The target is an ApeI dehydratase-like domain-containing protein from Cellvibrio.

Target sequence: MVANTPVEVARRPVLIDVKVAQGHVDAQLLVTPELAGFAGHFPDFPILPGVVQLDWAIHYAQEFLLLDEPVVRVERLKFTCPISPNTQLQLSLIYDAGRASVDFRFYRPIEGLKGEDGARELLFSQGRLIYPTESVRT

Starting nanobody, numbered sequentially along its chain: EVQLVESGGGVVQPGGSLRLSCVASRIIGKLRYMAWYRQTPGNQRDWLATIDSDSIAHYADSVKGRFTVSRDNAKNTVYLQMNSLRPEDTALYYCRDLRRSYWGQGTLVTVSS

The two are predicted to dock like this:
């Protein structure tokens, strides 16, 4: 028997690697089958819910761009391809301080064994997180 | 400047155990996402394990069940407990703060054949 706690239920993918460079984050993620987001969504066809993808983008913006304030709204949200278990997933976050925004893209590079001979990325989802522009809530 | 220093490597017989340490010096705040990698000559670094800000760890299949990552935030230290070591575990082991692009010197583990 396995004890069931909130921490035991995996909510986030495995973070294998990440590059952080002044306002830019590129994270290499592994989407595991035991993620809580797949439970009941859907039997026989596990697909990561869009709200979970948004939650991940917000979380990694907190962790790697240090954006701890609540997101005010999400713009340009688009879900293009379903994310399934065992997907090797990349997350791009681009911070724009002037707009107080983060553009996120969940994608997978389509790279063969060699070169990028016409290979393109597979885009799963994208959107823009809008943050407060000033510390008015003190 | 913050620096990660790996230690605890050495020579061990097959079936033996080692505990590696990764100490962050002069940091402000606490460690967040940390990961362990290893590298053999002529090969790319292999990811072994990641421990997140909530101390939840994930492992590569090659080490699952034998290696355990843990952290001690009071000491700004991450550990890799390696059990049931095999000759193929011989490698240079690195830890990394995933917010950083910097790699340390690593610590050498040799499992005698």
């Amino acid at each position: 028997m396995v004890a069931n706690t909130p921490v035991e239920v995996a909510r986030r993918p495995v973070l294998i690697d990440v590059k952080v460079a002044q306002g830019h984050v590129d994270a290499q993620l592994l989407v595991t089958p035991e993620l809580a987001g797949f439970a009941g969504h859907f039997p026989d066809f596990p697909i990561l819910p869009g709200v979970v993808q948004l939650d991940w983008a917000i979380h990694y913006a907190q962790e790697f761009l240090l954006l701890d304030e609540p997101v005010v709204r999400v713009e340009r949200l688009k879900f293009t391809c379903p994310i399934s278990p065992n997907t090797q997933l990349q997350l791009s976050l681009i911070y724009d301080a002037g707009r107080a925004s983060v553009d996120f893209r969940f994608y997978r590079p389509i790279e063969g064994l060699k070169g990028e001979d016409g290979a393109r990325e597979l885009l799963f989802s994208q959107g823009r997180l809008i943050y407060p522009t000033e510390s008015v809530r003190t | 400047e913050v620096q990660l220093v790996e230690s605890g490597g050495g020579v061990v017989q097959p079936g033996g155990s080692l505990r590696l340490s990764c100490v962050a010096s002069r940091i402000i705040g606490k460690l967040r996402y940390m990961a362990w990698y290893r590298q053999t000559p002529g090969n790319q670094r292999d990811w072994l394990a990641t421990i997140d800000s909530d101390s939840i760890a994930h492992y590569a299949d090659s080490v699952k069940g034998r290696f355990t990552v843990s952290r001690d935030n009071a000491k700004n230290t991450v550990y890799l407990q390696m059990n049931s070591l095999r000759p193929e575990d011989t490698a240079l082991y690195y830890c990394r703060d995933l917010r950083r692009s910097y790699w340390g010197q690593g610590t050498l583990v040799t499992v005698s054949s």

All structures and binding effects described here are model predictions, and none is an experimental finding.

Round 1. What does the pair of replacements T50G/S53R do in the binder's CDR2?

Prediction: The variant comes out far behind the starting design, with no reliable bound arrangement. Binder T50 normally rests against target L15 and hydrogen bonds to its backbone, while S53 hydrogen bonds to target E63. Glycine has no side chain for the first job, and arginine, despite its complementary charge, may be too bulky for the second. Either could be responsible.

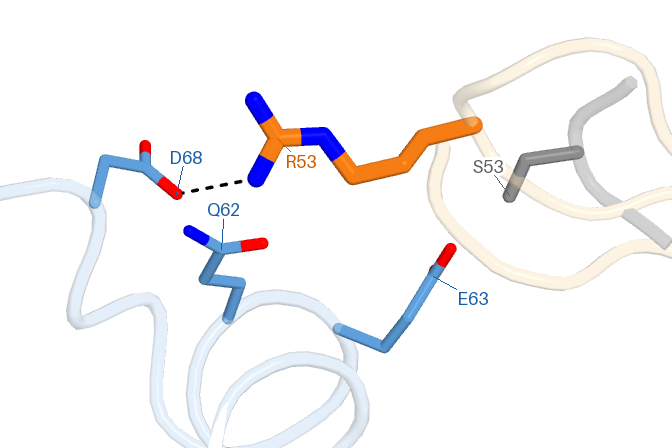
S53R is shown near target Q62, E63 and D68, with the old side chain gray, the new one orange and target residues blue. Here and below, any dashes link polar atoms that lie close in one sampled model; only those that persist from model to model count as bonds in the text.

Round 2. How does Y33G/S53V compare with the starting design?

Prediction: It falls far behind, and the model cannot place it with confidence. Binder Y33, in CDR1, lies against target L15, Y60, E63 and F64 and hydrogen bonds to H59, tying a strand and a helix into one binding surface. Glycine removes that ring, and valine at 53 lacks the hydroxyl that bonds to target E63. Both losses plausibly matter.

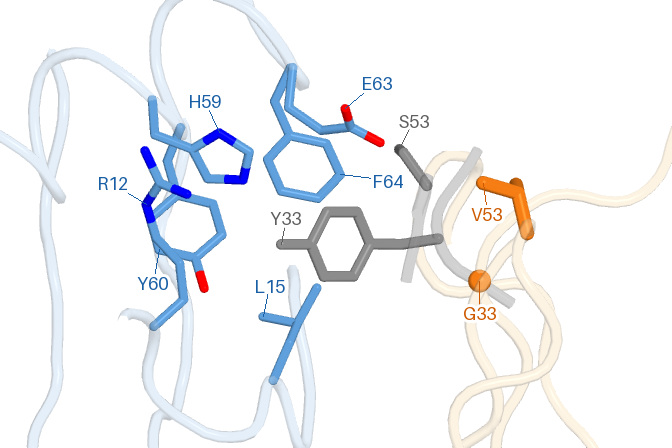
Y33G/S53V is shown with target R12, L15, H59, Y60, E63 and F64.

Round 3. What happens with R32H in CDR1?

Prediction: This replacement comes out behind. Binder R32 forms a salt bridge with E63 on the target helix, whereas the shorter, mostly uncharged histidine only grazes it. Binder R99 picks up a salt bridge to E63, but this apparently does not make up for the missing arginine.

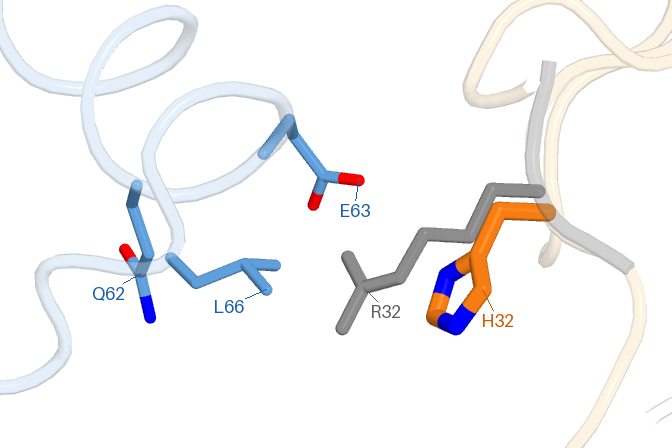
R32H is shown beside target Q62, E63 and L66.

Round 4. How does the binder fare with R32K/L98G/R99Y?

Prediction: It lands far behind, without a dependable binding position. Lysine keeps the charge at 32, but in CDR3 glycine removes the leucine that touches target L15 and V18. Tyrosine puts a rigid ring in place of R99, whose long side chain lies along target F64 and L66. Lost hydrophobic fit is a reasonable suspect, though the replacements cannot be judged separately.

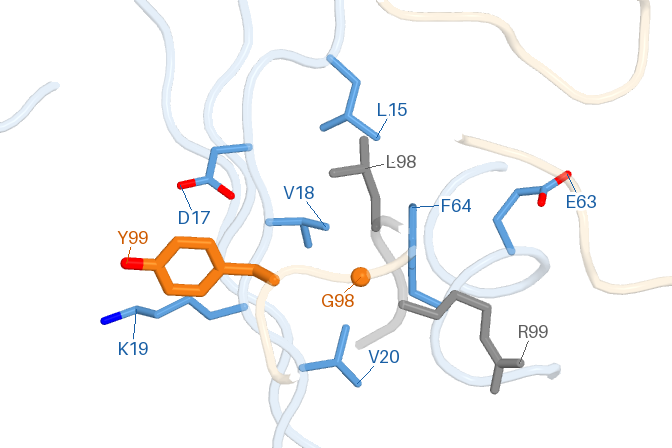
R99Y and L98G are overlaid on the earlier design's pose, with target L15, D17, V18, K19, V20, E63 and F64.

Round 5. What is the effect of Y33N?

Prediction: The variant comes out far behind. Asparagine still touches target L15, but the tyrosine's contacts with Y60, E63 and F64 disappear, along with its hydrogen bond to H59. Because this replacement is made alone, it shows that binder position 33 matters in the model. A small polar group probably cannot fill the space that the ring occupies.

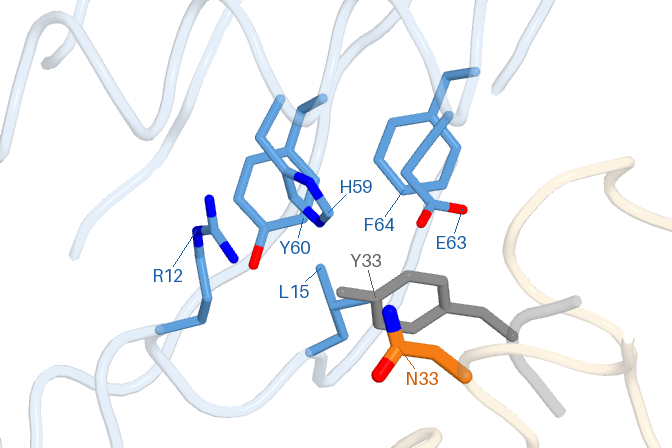
Y33N is shown among target R12, L15, H59, Y60, E63 and F64.

Round 6. Where does T50K leave the design?

Prediction: It comes out ahead and becomes the current lead. Threonine hydrogen bonds to the backbone of target L15, while the longer lysine reaches the backbones of both L15 and I16. An amine suits the exposed carbonyls of a strand, which may explain the gain.

Other contacts rearrange too. Binder R32 trades its salt bridge with target E63 for contact with L66 and a hydrogen bond to the Q62 backbone. Binder Y33 loses its bond to target H59 but bonds to E63 through its own backbone, and binder Y37 lets go of the target I16 backbone.

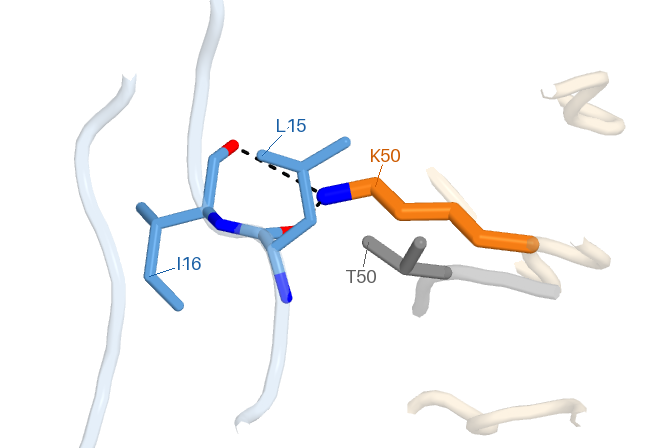
T50K is shown next to target L15 and I16.

Round 7. What follows when Y33K/K50N/R99Y is made in the current lead?

Prediction: The result is far behind, with no trustworthy model of the complex. Lysine at 33 brings a charge to the largely hydrophobic patch around target L15, Y60 and F64. Asparagine at 50 may be too short to bond to both L15 and I16, and tyrosine at 99 alters the contact with F64 and L66. Round 5 makes the loss of binder Y33 a likely contributor.

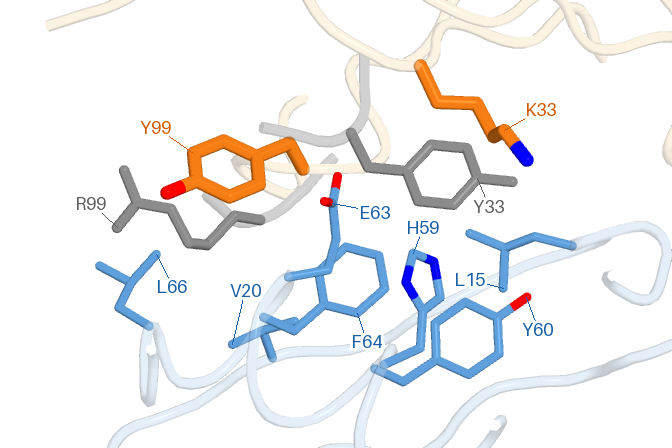
Y33K and R99Y are shown with target L15, V20, H59, Y60, E63, F64 and L66.

Round 8. How does S53H/L98D perform?

Prediction: It trails the current lead by a wide margin, and its placement is uncertain. Binder S53 bonds to target E63 through both side chain and backbone, a close fit that histidine may crowd. Binder L98 only brushes target L15, V18 and F64 in the lead, but aspartate would put a negative charge beside these nonpolar groups. Either replacement could be costly.

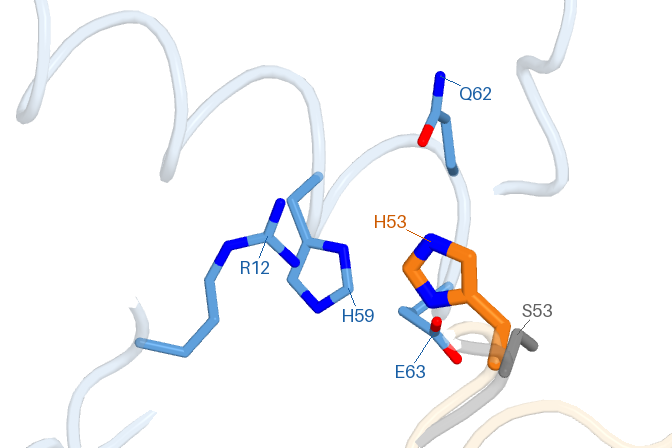
S53H is overlaid on the earlier design's pose, near target R12, H59, Q62 and E63.

Round 9. What does S101Q do in CDR3?

Prediction: It comes out level, so the current lead stays. Binder S101 has no consistent contact with the target, and the longer glutamine just reaches V18. So faint a touch seems to add little.

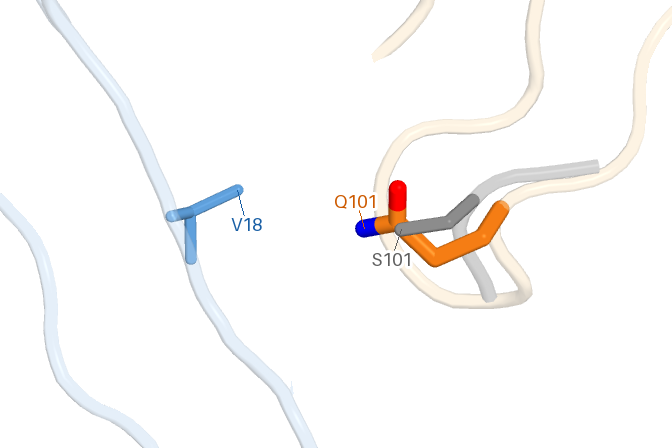
S101Q is shown near target V18.

Round 10. How does D54E/H58Y/S101Q compare with the current lead?

Prediction: This combination moves ahead and is carried forward, along with K50. In CDR2, binder D54 forms salt bridges with target R11 and R12, and glutamate keeps only the one with R12. Tyrosine at 58 rests on target V14 as histidine does, framework W47 gains contact with V14, and Q101 again skims V18. Meanwhile, binder Y33 loses contact with target Y60, and binder D52 loses its bonds to R12 and H59.

Better coverage of V14 might help, but these mixed changes do not clearly explain the gain or single out one replacement.

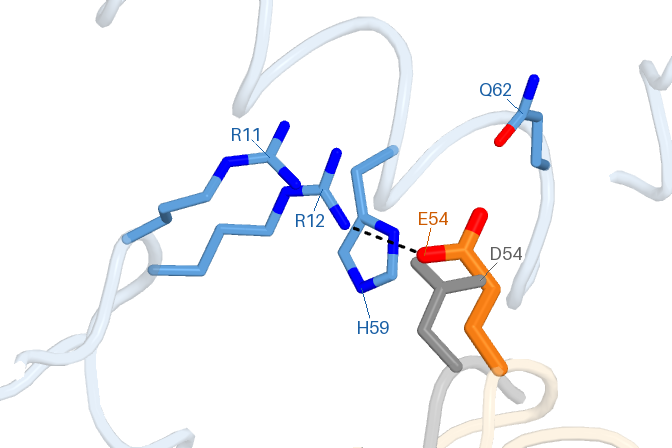
D54E is shown with target R11, R12, H59 and Q62.

Round 11. What happens when the current lead takes Y58N?

Prediction: The design drops far behind. Where tyrosine sits against target V14, asparagine makes only glancing contact with V14 and L15. Binder W47 also loses V14, K50 loses its bond to the target I16 backbone, and L98 loses F64, although D52 regains its bond to H59. In this design, the ring appears to support several neighboring contacts.

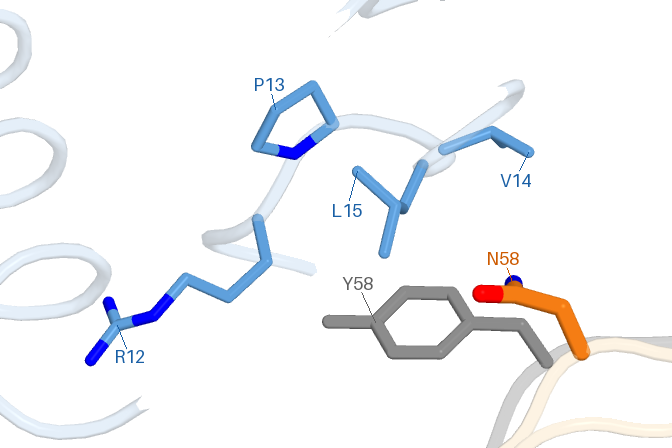
Y58N is shown beside target R12, P13, V14 and L15.

Round 12. What comes of L98A/R99S/Q101D in CDR3?

Prediction: The variant comes out far behind, and no convincing complex emerges. Binder L98 and R99 both lie against target F64, with R99 also touching L66. Alanine and serine probably leave that hydrophobic surface uncovered, while aspartate adds a charge near target V18. Their separate effects are unknown.

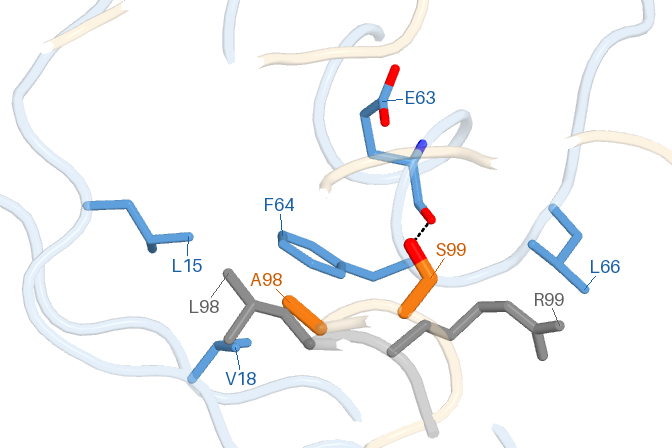
R99S and L98A are shown with target L15, V18, E63, F64 and L66.

Round 13. How does Y58W/L98M fare?

Prediction: The pair runs about even with the current lead and is not kept. Tryptophan spreads over target R12, P13 and V14 and hydrogen bonds to the backbones of R12 and P13. Methionine preserves leucine's contact with target F64, and binder D52 gains a bond to H59. Both large side chains seem to be accommodated, but the extra contacts bring no predicted advantage.

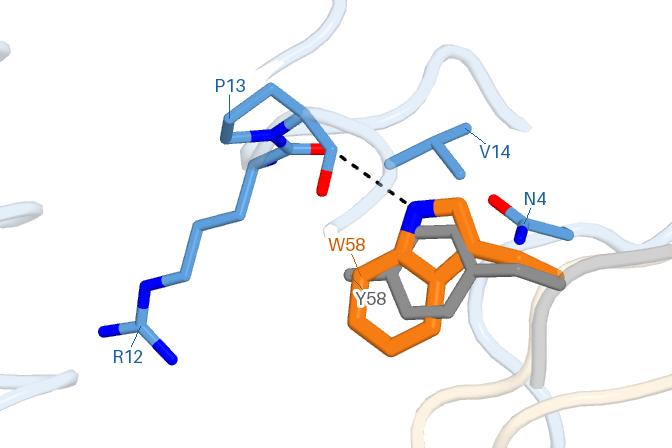
Y58W is shown with target N4, R12, P13 and V14.

Round 14. What is the effect of K50T/Y58N?

Prediction: It comes out ahead and takes over as the current lead. The restored threonine bonds to the target L15 backbone, giving up lysine's bond to I16, and asparagine at 58 now sits against V14. The binder shifts on the target: R32 recovers its salt bridge with E63, and Y33 recovers its bond to H59 and contact with Y60, while losing its backbone bond to E63. Binder D52 leaves target H59 and no longer sits near the like charge of E63.

Y58N alone falls far behind in round 11, so its effect depends on position 50. Threonine may allow a binding arrangement that suits the smaller residue at 58.

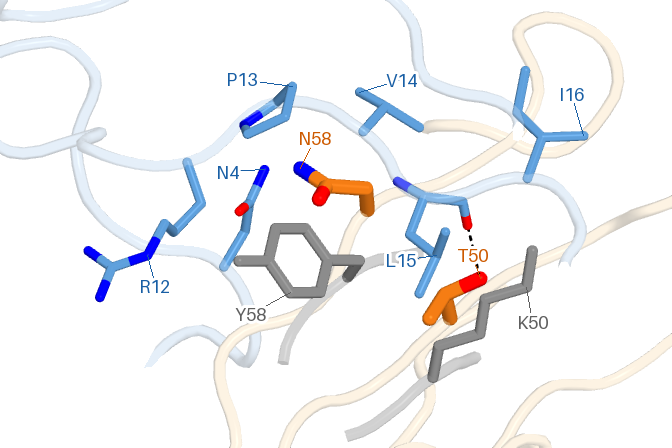
K50T/Y58N is shown with target N4, R12, P13, V14, L15 and I16.

Round 15. What does N58K do?

Prediction: It comes out level, leaving the current lead in place. Lysine keeps asparagine's contact with target V14, adds V9, and hydrogen bonds to the backbones of V9 and R12. Binder Y33 also gains contact with target H59, and T50 with L15. The contacts do not explain why this yields no gain.

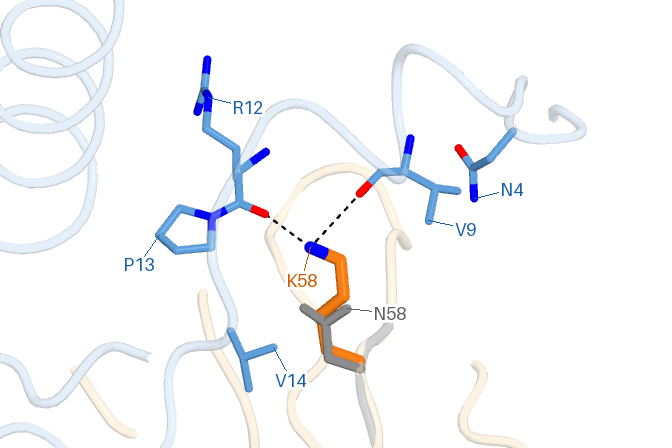
N58K is shown with target N4, V9, R12, P13 and V14.

The best design overall is the lead from round 14, which differs from the start by D54E/H58N/S101Q. It comes out far ahead of the starting nanobody in the prediction, with a confidently modelled interface.

Final sequence: EVQLVESGGGVVQPGGSLRLSCVASRIIGKLRYMAWYRQTPGNQRDWLATIDSESIANYADSVKGRFTVSRDNAKNTVYLQMNSLRPEDTALYYCRDLRRQYWGQGTLVTVSS

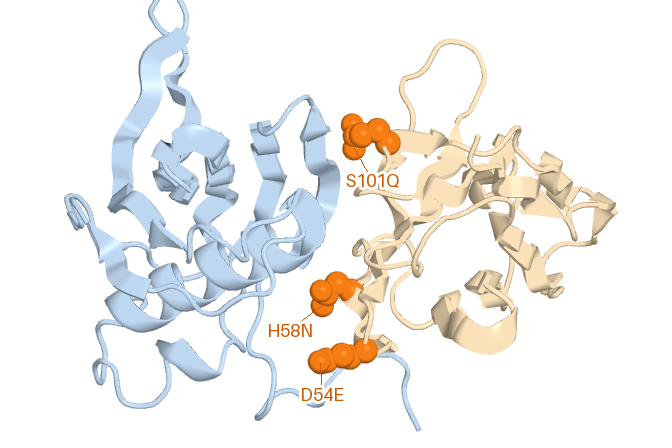
The whole final complex is shown with the target pale blue, the binder pale orange and side chains that differ from the start as orange spheres.

The predictions favor a binder that holds both the target strand from V14 to V20 and the helix from H59 to F64. The clearest preference is for binder Y33, whose ring spans target L15, Y60, E63 and F64 while it hydrogen bonds to H59. Arginine suits binder position 32, reaching target E63 and D68 with salt bridges, and the small S53 adds a hydrogen bond to E63. Positions 98 and 99 appear to need substantial side chains, such as leucine and arginine, to cover target L15, V18, F64 and L66.

Along the strand, the favored design offers hydrogen bonds to the target backbone: Y37 to I16, T50 to L15, R96 to V18, and Q101 to V18 and V20, though glutamine gives no gain when tried alone. Binder R96 also pairs with target D17, and W47 covers V14 and I16. Positions 50 and 58 are best chosen together, with lysine at 50 accompanied by an aromatic residue at 58, and threonine allowing asparagine or lysine.

The predictions argue against shrinking Y33, putting histidine at 32, or pairing K50 with N58. They also discourage bulkier residues at 53 and small or acidic ones at 98 and 99, although those are tested only in combination. Adding contacts at 58 is not enough by itself to improve predicted binding.